The target was the NADPH-dependent FMN reductase from Pseudovibrio.

Target sequence: MNILLISGSTRKGSLNKSLLEAAAEEAHNLKYSITTLPDELASFPLYHAEIEGDAANQKQLTSLRQHIDAADVILISSPEYNGFHSPHLHNVFTWASRKEAGKTTSVLEGKVVGLLGAAPGPFGGVRMLPRLSSFAGDHGCWVHPRYVAVGNMGSRLNDAGQLTCDETRQKLRNLIGETCRMAEPVQQLEPA

Starting minibinder sequence: SGKTPAQRIEDIIEKVAASGAEDAGIFLTVLRYLKRMALATKSQRKKEALLKIALVLEKIKFNR

The two are predicted to dock like this:
Amino acid sequence: MNILLISGSTRKGSLNKSLLEAAAEEAHNLKYSITTLPDELASFPLYHAEIEGDAANQKQLTSLRQHIDAADVILISSPEYNGFHSPHLHNVFTWASRKEAGKTTSVLEGKVVGLLGAAPGPFGGVRMLPRLSSFAGDHGCWVHPRYVAVGNMGSRLNDAGQLTCDETRQKLRNLIGETCRMAEPVQQLEPA
Amino acid sequence: SGKTPAQRIEDIIEKVAASGAEDAGIFLTVLRYLKRMALATKSQRKKEALLKIALVLEKIKFNR
């Protein structure tokens, strides 16, 4: 079972990156294979149909597709901007949704997705997470219905920026285990 | 049984809707996507996989 982690934030000191790092630690402790999508691989120019064919963008898209294709589960953390996921994450999905020549679906089709959100205030993405779930679902992802929303995230980190809240870590373990259980039927459909 | 995978997913949808749980709506959104996909595909193997995912979601919802 291979887990890909995608951050919707690229800024230093991101609470959502801290949450994803805790998820990576819990997945490692549960003996899953984890890959974190590098920020530079996720940092596409704003999608425009006229630049889709540019060689540099296609090379980057091929690498993004390879990471997504290798994943059984994708865990996504995003800050909330204007009630929605980040513009960065939206652009990653837009590029990933472009179909390869000769294919009828994108690399996102059939991926199991778990959603996370962290905020400094008391609500960790109450408007954003349901909307992101619908957005991912429209791309053919199978989104776990219970997302991990973490408010007051700053108070849950130690001075090294590591998550110390046991309740939150238990929610991460539950999400990881449940998304992996959701992915098992897909693996059992191995091609003849 | 004589039920199709989509009909069995509908049985799960009805069970979740009847539960009265405050998180039922979240599960119903995903289950309804699974039913729609099961109706749309001609692949019997894909229909069965979609049902298996719906059965996992039922267990998650009711903690078994």
């Amino acid at each position: 079972m291979n887990i890909l982690l995608i951050s919707g934030s690229t800024r230093k000191g991101s609470l959502n990156k801290s949450l994803l790092e805790a998820a990576a630690e819990e997945a490692h402790n549960l003996k899953y294979s984890i890959t974190t999508l590098p920020d530079e691989l996720a940092s596409f120019p704003l999608y425009h149909a006229e630049i889709e064919g540019d060689a540099a963008n296609q090379k980057q898209l091929t690498s993004l597709r390879q990471h997504i294709d290798a994943a059984d589960v994708i865990l996504i953390s995003s800050p909330e901007y204007n009630g929605f996921h980040s513009p960065h994450l939206h652009n990653v999905f837009t590029w990933a949704s472009r179909k390869e020549a000769g294919k009828t679906t994108s690399v996102l089709e059939g991926k199991v997705v778990g959603l996370l959100g962290a905020a400094p205030g008391p609500f960790g993405g109450v408007r954003m997470l349901p909307r992101l779930s619908s957005f991912a679902g429209d791309h053919g992802c199978w989104v776990h219905p219970r997302y991990v929303a973490v408010g007051n995230m700053g108070s849950r980190l130690n001075d090294a920026g590591q998550l110390t809240c046991d309740e939150t870590r238990q929610k991460l373990r539950n999400l990881i285990g449940e998304t992996c259980r959701m992915a098992e039927p897909v693996q059992q459909l191995e091609p003849a | 049984s004589g039920k199709t995978p989509a009909q069995r997913i509908e049985d799960i949808i009805e069970k979740v809707a009847a539960s009265g749980a405050e998180d039922a709506g979240i599960f119903l959104t995903v289950l309804r996507y699974l039913k729609r996909m099961a109706l749309a595909t001609k692949s019997q193997r894909k229909k069965e996989a979609l049902l298996k995912i719906a059965l996992v979601l039922e267990k998650i919802k009711f903690n078994r």

All structures and binding outcomes described here were predicted by computation, and none was measured.

## Trial 1: position 27

The starting binder, the first reference, received aspartate in place of Phe27, whose ring lay against target Pro145 and Arg146. The variant ranked worse and was set aside. It could not be placed reliably on the target, perhaps because a short carboxylate cannot cover proline as an aromatic ring does.

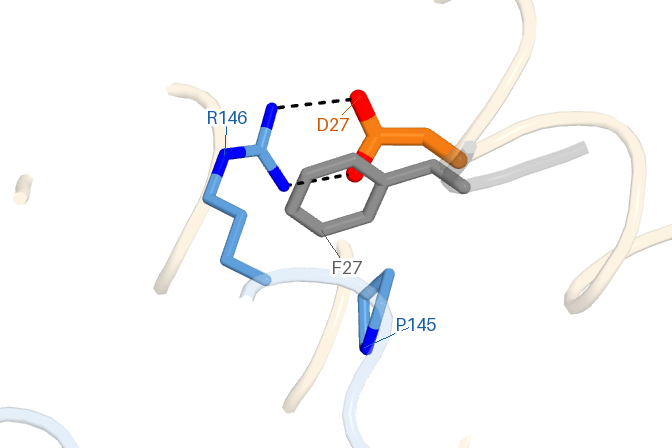
Aspartate in place of binder Phe27 near target Pro145 and Arg146, with the old side chain gray, the new one orange and target residues blue. Each close-up shows one of several predicted models, with close polar atoms joined by dashes; only those that persist from model to model count as bonds in the text.

## Trial 2: positions 30, 34 and 50

Isoleucine in place of Val30, which touched target Pro145, accompanied tyrosine in place of Leu34 and aspartate in place of Leu50, both neighbors of target Trp142. The calculation disfavored the combination, which was dropped. No dependable complex emerged. A charge beside tryptophan may have been costly, but no substitution was tested separately.

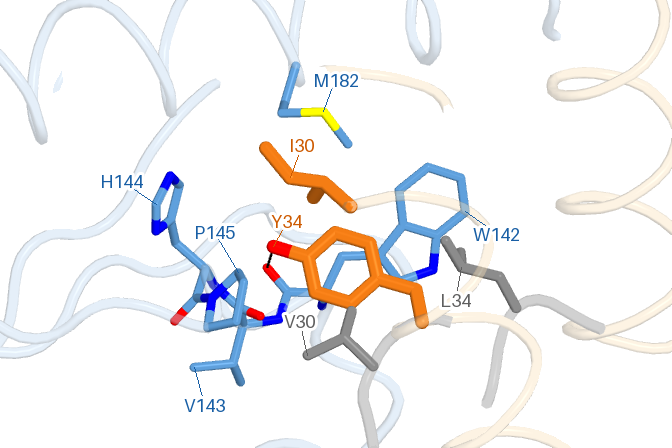
Tyrosine in place of binder Leu34 and isoleucine in place of Val30, near target Trp142 and Pro145.

## Trial 3: position 53

Leucine was introduced in place of Ile53, a helix 3 residue contacting target Trp142 and Pro185. This variant was predicted to bind far more tightly and became the reference. Leu53 kept both partners and also reached target Met182 and Val186, while binder Leu50 moved from target Trp142 to Leu189. Branching farther from the backbone probably fitted this hydrophobic patch better.

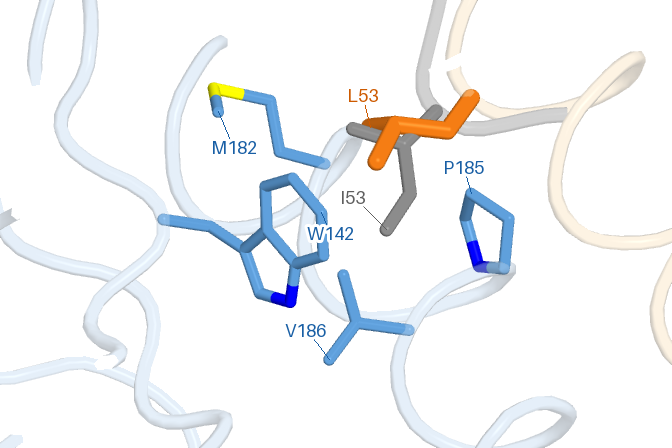
Leucine in place of binder Ile53, among target Trp142, Met182, Pro185 and Val186.

## Trial 4: position 33

Helix 2 received arginine in place of Tyr33, which rested on target Trp142. The predicted effect was positive, and the substitution was carried forward. Arg33 still touched the tryptophan, and added a salt bridge to target Glu109 and hydrogen bonds to the target backbone at Gly140 and Cys141. Its long stem apparently preserved packing while its charged tip reached polar partners.

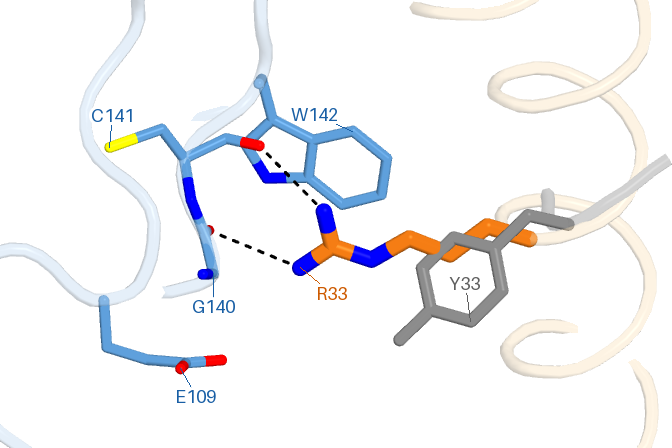
Arginine in place of binder Tyr33, with target Glu109, Gly140, Cys141 and Trp142.

## Trial 5: positions 37, 52 and 60

This trial combined arginine in place of Met37, methionine in place of Lys52 and proline in place of Ile60. Met37 had touched target Trp142, and Lys52 target Pro185. Ile60 had contacted target His144, Glu178 and Met182, with a backbone hydrogen bond to Arg146. The variant ranked far worse and was discarded. Its bound arrangement was uncertain. Proline may have distorted helix 3, although the other substitutions could have contributed.

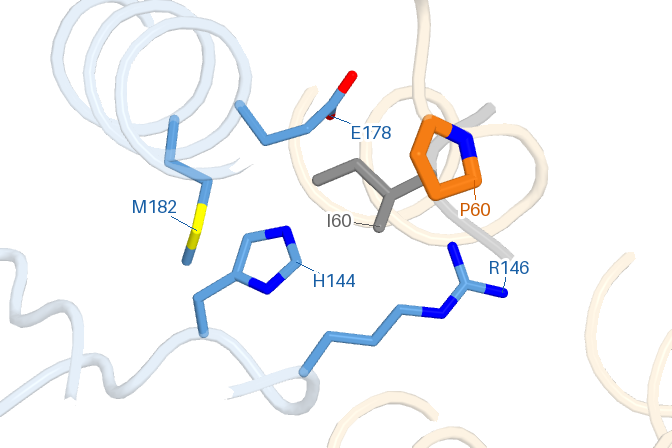
Proline in place of binder Ile60, near target His144, Arg146, Glu178 and Met182.

## Trial 6: position 60

Tryptophan was tested alone in place of Ile60, beside target His144, Arg146, Glu178 and Met182. It was predicted to weaken binding greatly, so isoleucine stayed. Trp60 retained those contacts, but binder Val56 lost target Arg181 and Met182, and binder Leu57 also lost the methionine. The bulky ring probably pushed this stretch of helix away.

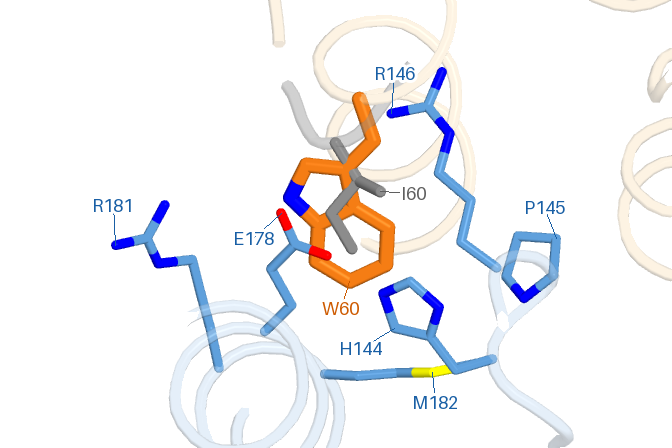
Tryptophan in place of binder Ile60, near target His144, Glu178, Arg181 and Met182.

## Trial 7: positions 45, 57 and 61

The binder received alanine in place of Arg45, isoleucine in place of Leu57 and arginine in place of Lys61. Arg45 had hydrogen-bonded to the target backbone at Gln188 and Glu190, Leu57 had touched target Pro145 and Met182, and Lys61 had formed a backbone hydrogen bond with the similarly charged target Arg146. Predicted binding was essentially unchanged, and the reference stood. Ala45 made no lasting contact, while the other two positions kept theirs, suggesting that the Arg45 bonds mattered little.

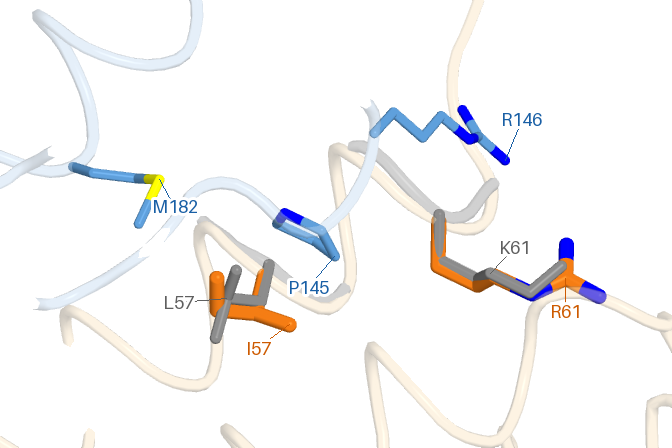
Isoleucine in place of binder Leu57 and arginine in place of Lys61, near target Pro145, Arg146 and Met182.

## Trial 8: position 34

Alanine was put in place of Leu34, which leaned on target Trp142. The calculation favored this substitution, and it joined the reference. Ala34 still touched the tryptophan, binder Leu50 regained contact with it, and binder Leu53 recovered a contact with target Val186 lost in trial 4. The smaller side chain may have let its neighbors settle closer.

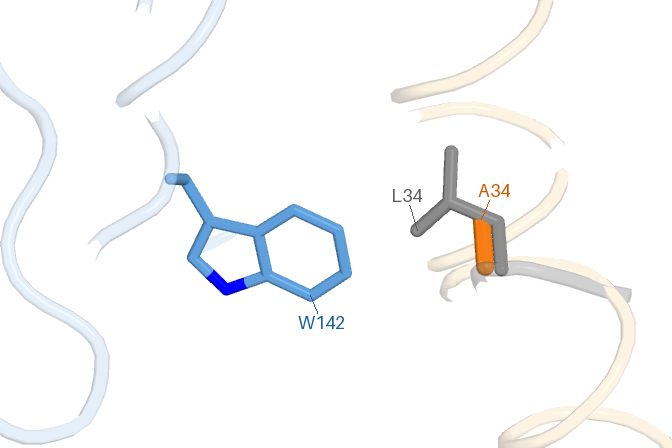
Alanine in place of binder Leu34, beside target Trp142.

## Trial 9: position 52

Serine was tried in place of Lys52, which lay against target Pro185. The variant ranked about the same and was not adopted. Serine maintained the contact, so the length and charge of lysine appeared unnecessary.

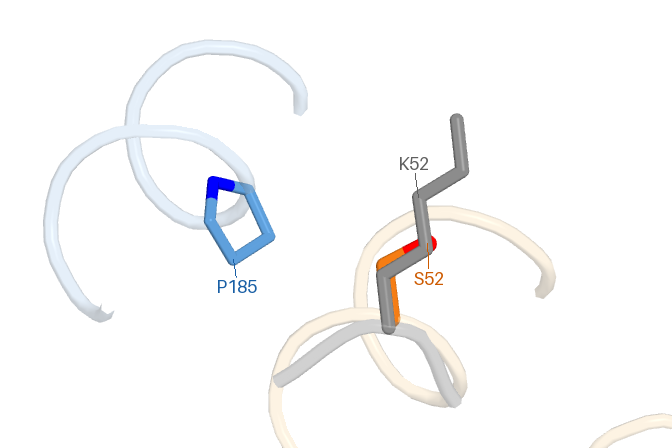
Serine in place of binder Lys52, beside target Pro185.

## Trial 10: position 46

The next variant carried valine in place of Lys46, a neighbor of target Leu189. The predicted effect was neutral, and lysine remained. Valine touched the same leucine, presumably offering nonpolar surface comparable to the lysine stem.

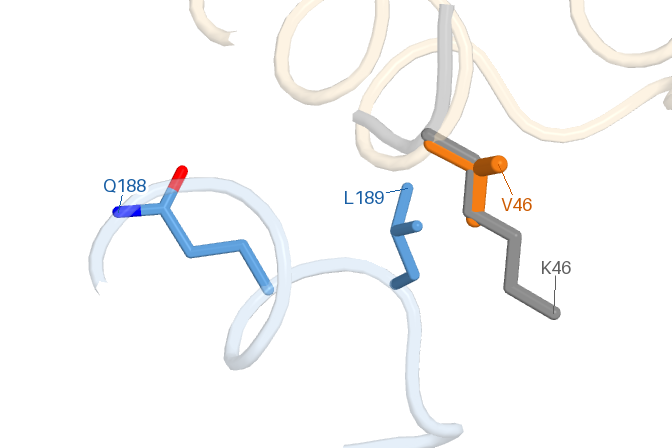
Valine in place of binder Lys46, near target Gln188 and Leu189.

## Trial 11: position 27

Lysine was introduced in place of Phe27, which covered target Pro145 and Arg146. The variant was predicted to bind more weakly and was not kept. Lys27 touched only the proline, and binder Ile60 lost its backbone hydrogen bond with target Arg146. Since aspartate was also disfavored here, loss of the ring seemed a likelier cause than charge repulsion alone.

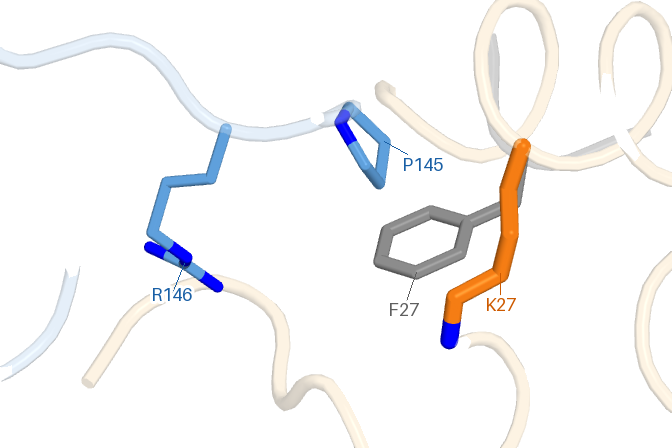
Lysine in place of binder Phe27, near target Pro145 and Arg146.

## Trial 12: positions 52, 56 and 60

Isoleucine in place of Lys52 was combined with glutamine in place of Val56 and histidine in place of Ile60. On the target, the first position had touched Pro185, the second Arg181 and Met182, and the third His144, Arg146, Glu178 and Met182. The predicted effect was strongly negative, leaving the reference unchanged. No convincing binding mode was found. Making two hydrophobic contact residues more polar was a plausible cause, though individual effects were unresolved.

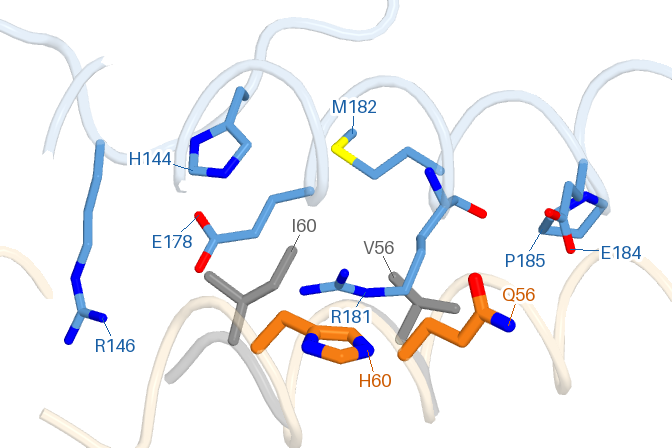
Histidine in place of binder Ile60 and glutamine in place of Val56, overlaid on the reference pose near target His144, Glu178, Arg181 and Met182.

## Trial 13: positions 26, 52 and 59

The substitutions were glutamine in place of Ile26, serine in place of Lys52 and aspartate in place of Lys59. Ile26 had touched target Pro145 and Lys52 target Pro185, whereas Lys59 had no consistent partner. Together they were predicted to strengthen binding, and all three were carried forward.

Gln26 and Ser52 kept the proline contacts, and Asp59 formed a salt bridge with target Arg181. Binder Arg64 also reached target Arg146 and Asn174, while binder Ile60 lost target Met182. The charge reversal at position 59 may have helped, but it was never isolated, and Ser52 alone had been neutral.

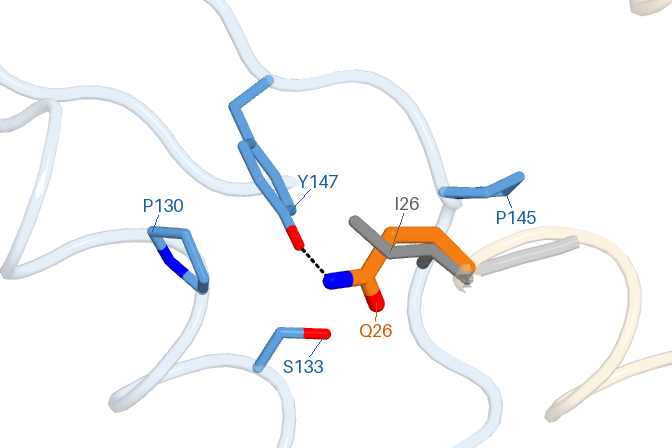
Glutamine in place of binder Ile26, near target Pro130, Ser133, Pro145 and Tyr147.

## Trial 14: position 46

Arginine was tested in place of Lys46, which contacted target Leu189. The calculation showed no clear preference, so the reference stood. Arg46 kept that contact and hydrogen-bonded to the leucine's backbone, while binder Arg64 lost its backbone hydrogen bond with target Arg146. As with valine, the position appeared tolerant.

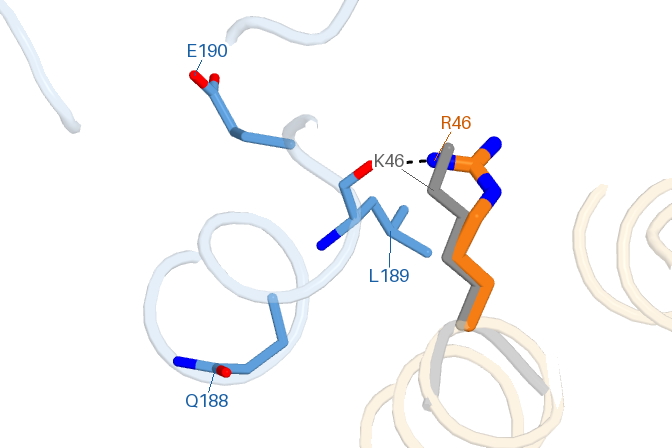
Arginine in place of binder Lys46, near target Gln188, Leu189 and Glu190.

## Trial 15: position 45

The binder received asparagine in place of Arg45, then hydrogen-bonded to the backbone of target Gln188. Predicted binding hardly changed, and arginine was retained. Asn45 had no persistent target partner, supporting the inference from trial 7 that this bond was dispensable.

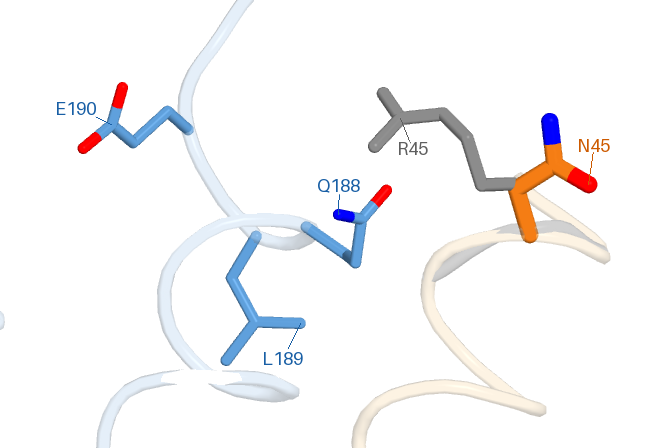
Asparagine in place of binder Arg45, near target Gln188, Leu189 and Glu190.

## Trial 16: positions 27, 30 and 61

This variant had tryptophan in place of Phe27, aspartate in place of Val30 and tyrosine in place of Lys61. Phe27 had contacted target Pro145 and Arg146, Val30 by now touched target Trp142, and Lys61 had a backbone hydrogen bond with target Arg146. The combination ranked worse and was dropped.

Trp27 touched only the proline, Asp30 stayed against the target tryptophan, and Tyr61 made no stable contact. The salt bridge from binder Asp23 to target Arg146 also disappeared. Disengagement from that arginine or a charge on nonpolar surface could have explained the result, but no single substitution could be blamed.

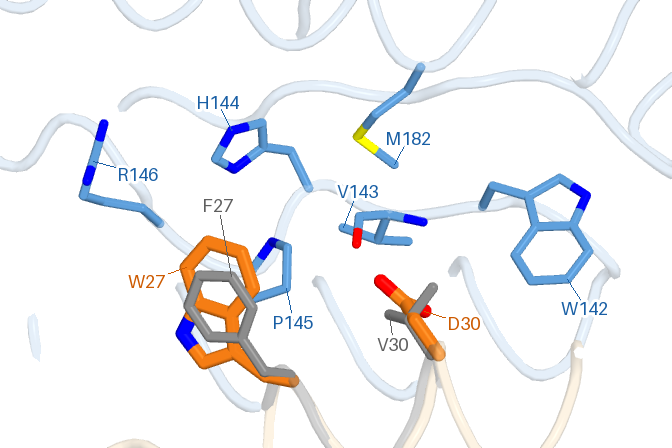
Tryptophan in place of binder Phe27 and aspartate in place of Val30, near target Trp142, Pro145 and Arg146.

## Trial 17: position 60

Valine was put in place of Ile60, which touched target His144 and Glu178 and made a backbone hydrogen bond with Arg146. The two designs ranked about equally, and isoleucine was kept. Val60 lost only the histidine contact, suggesting that the site accepted a slightly smaller aliphatic residue more readily than a bulky ring.

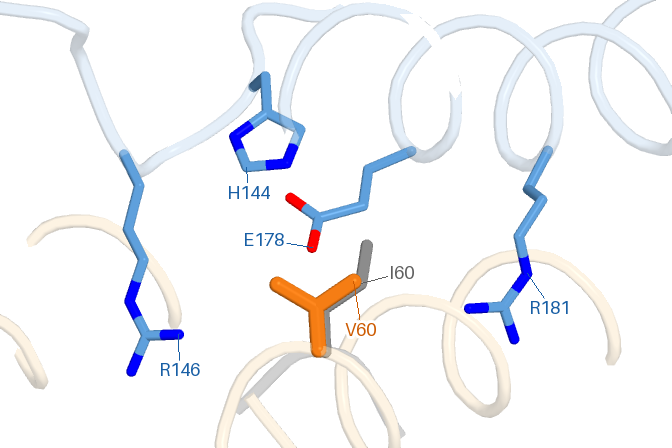
Valine in place of binder Ile60, near target His144, Arg146, Glu178 and Arg181.

## Final design and target preferences

The best design overall was the reference set in trial 13, which ranked far better than the start and had a confidently predicted interface. It carried Gln26, Arg33, Ala34, Ser52, Leu53 and Asp59.

Final sequence: SGKTPAQRIEDIIEKVAASGAEDAGQFLTVLRRAKRMALATKSQRKKEALLSLALVLEDIKFNR

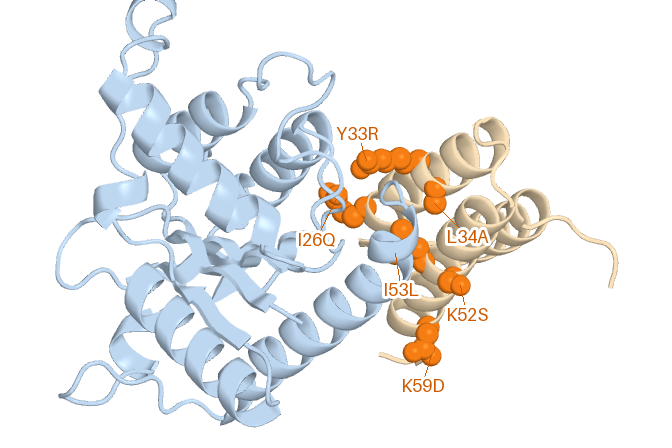
The final complex, with the target pale blue, the binder pale orange and side chains differing from the start as orange spheres.

The predictions favored a largely nonpolar face on binder helices 2 and 3, covering target Trp142, Pro145, Met182 and Pro185. Single substitutions supported leucine at binder position 53, phenylalanine at 27, a small residue at 34 and isoleucine or valine at 60. Binder Val30, Met37, Leu50, Val56 and Leu57 completed this face, although they were varied only in combinations.

Around that face, the calculation favored complementary charge: arginine at binder position 33 facing target Glu109 and, less certainly, aspartate at 59 facing target Arg181. Binder Asp23 paired with target Arg146 but was never varied. Positions 45, 46 and 52 tolerated every single substitution tried. The predictions argued against charged residues at 27 and great bulk at 60 and, from combined substitutions only, against proline in helix 3 or polar residues at 30, 50, 56 and 60.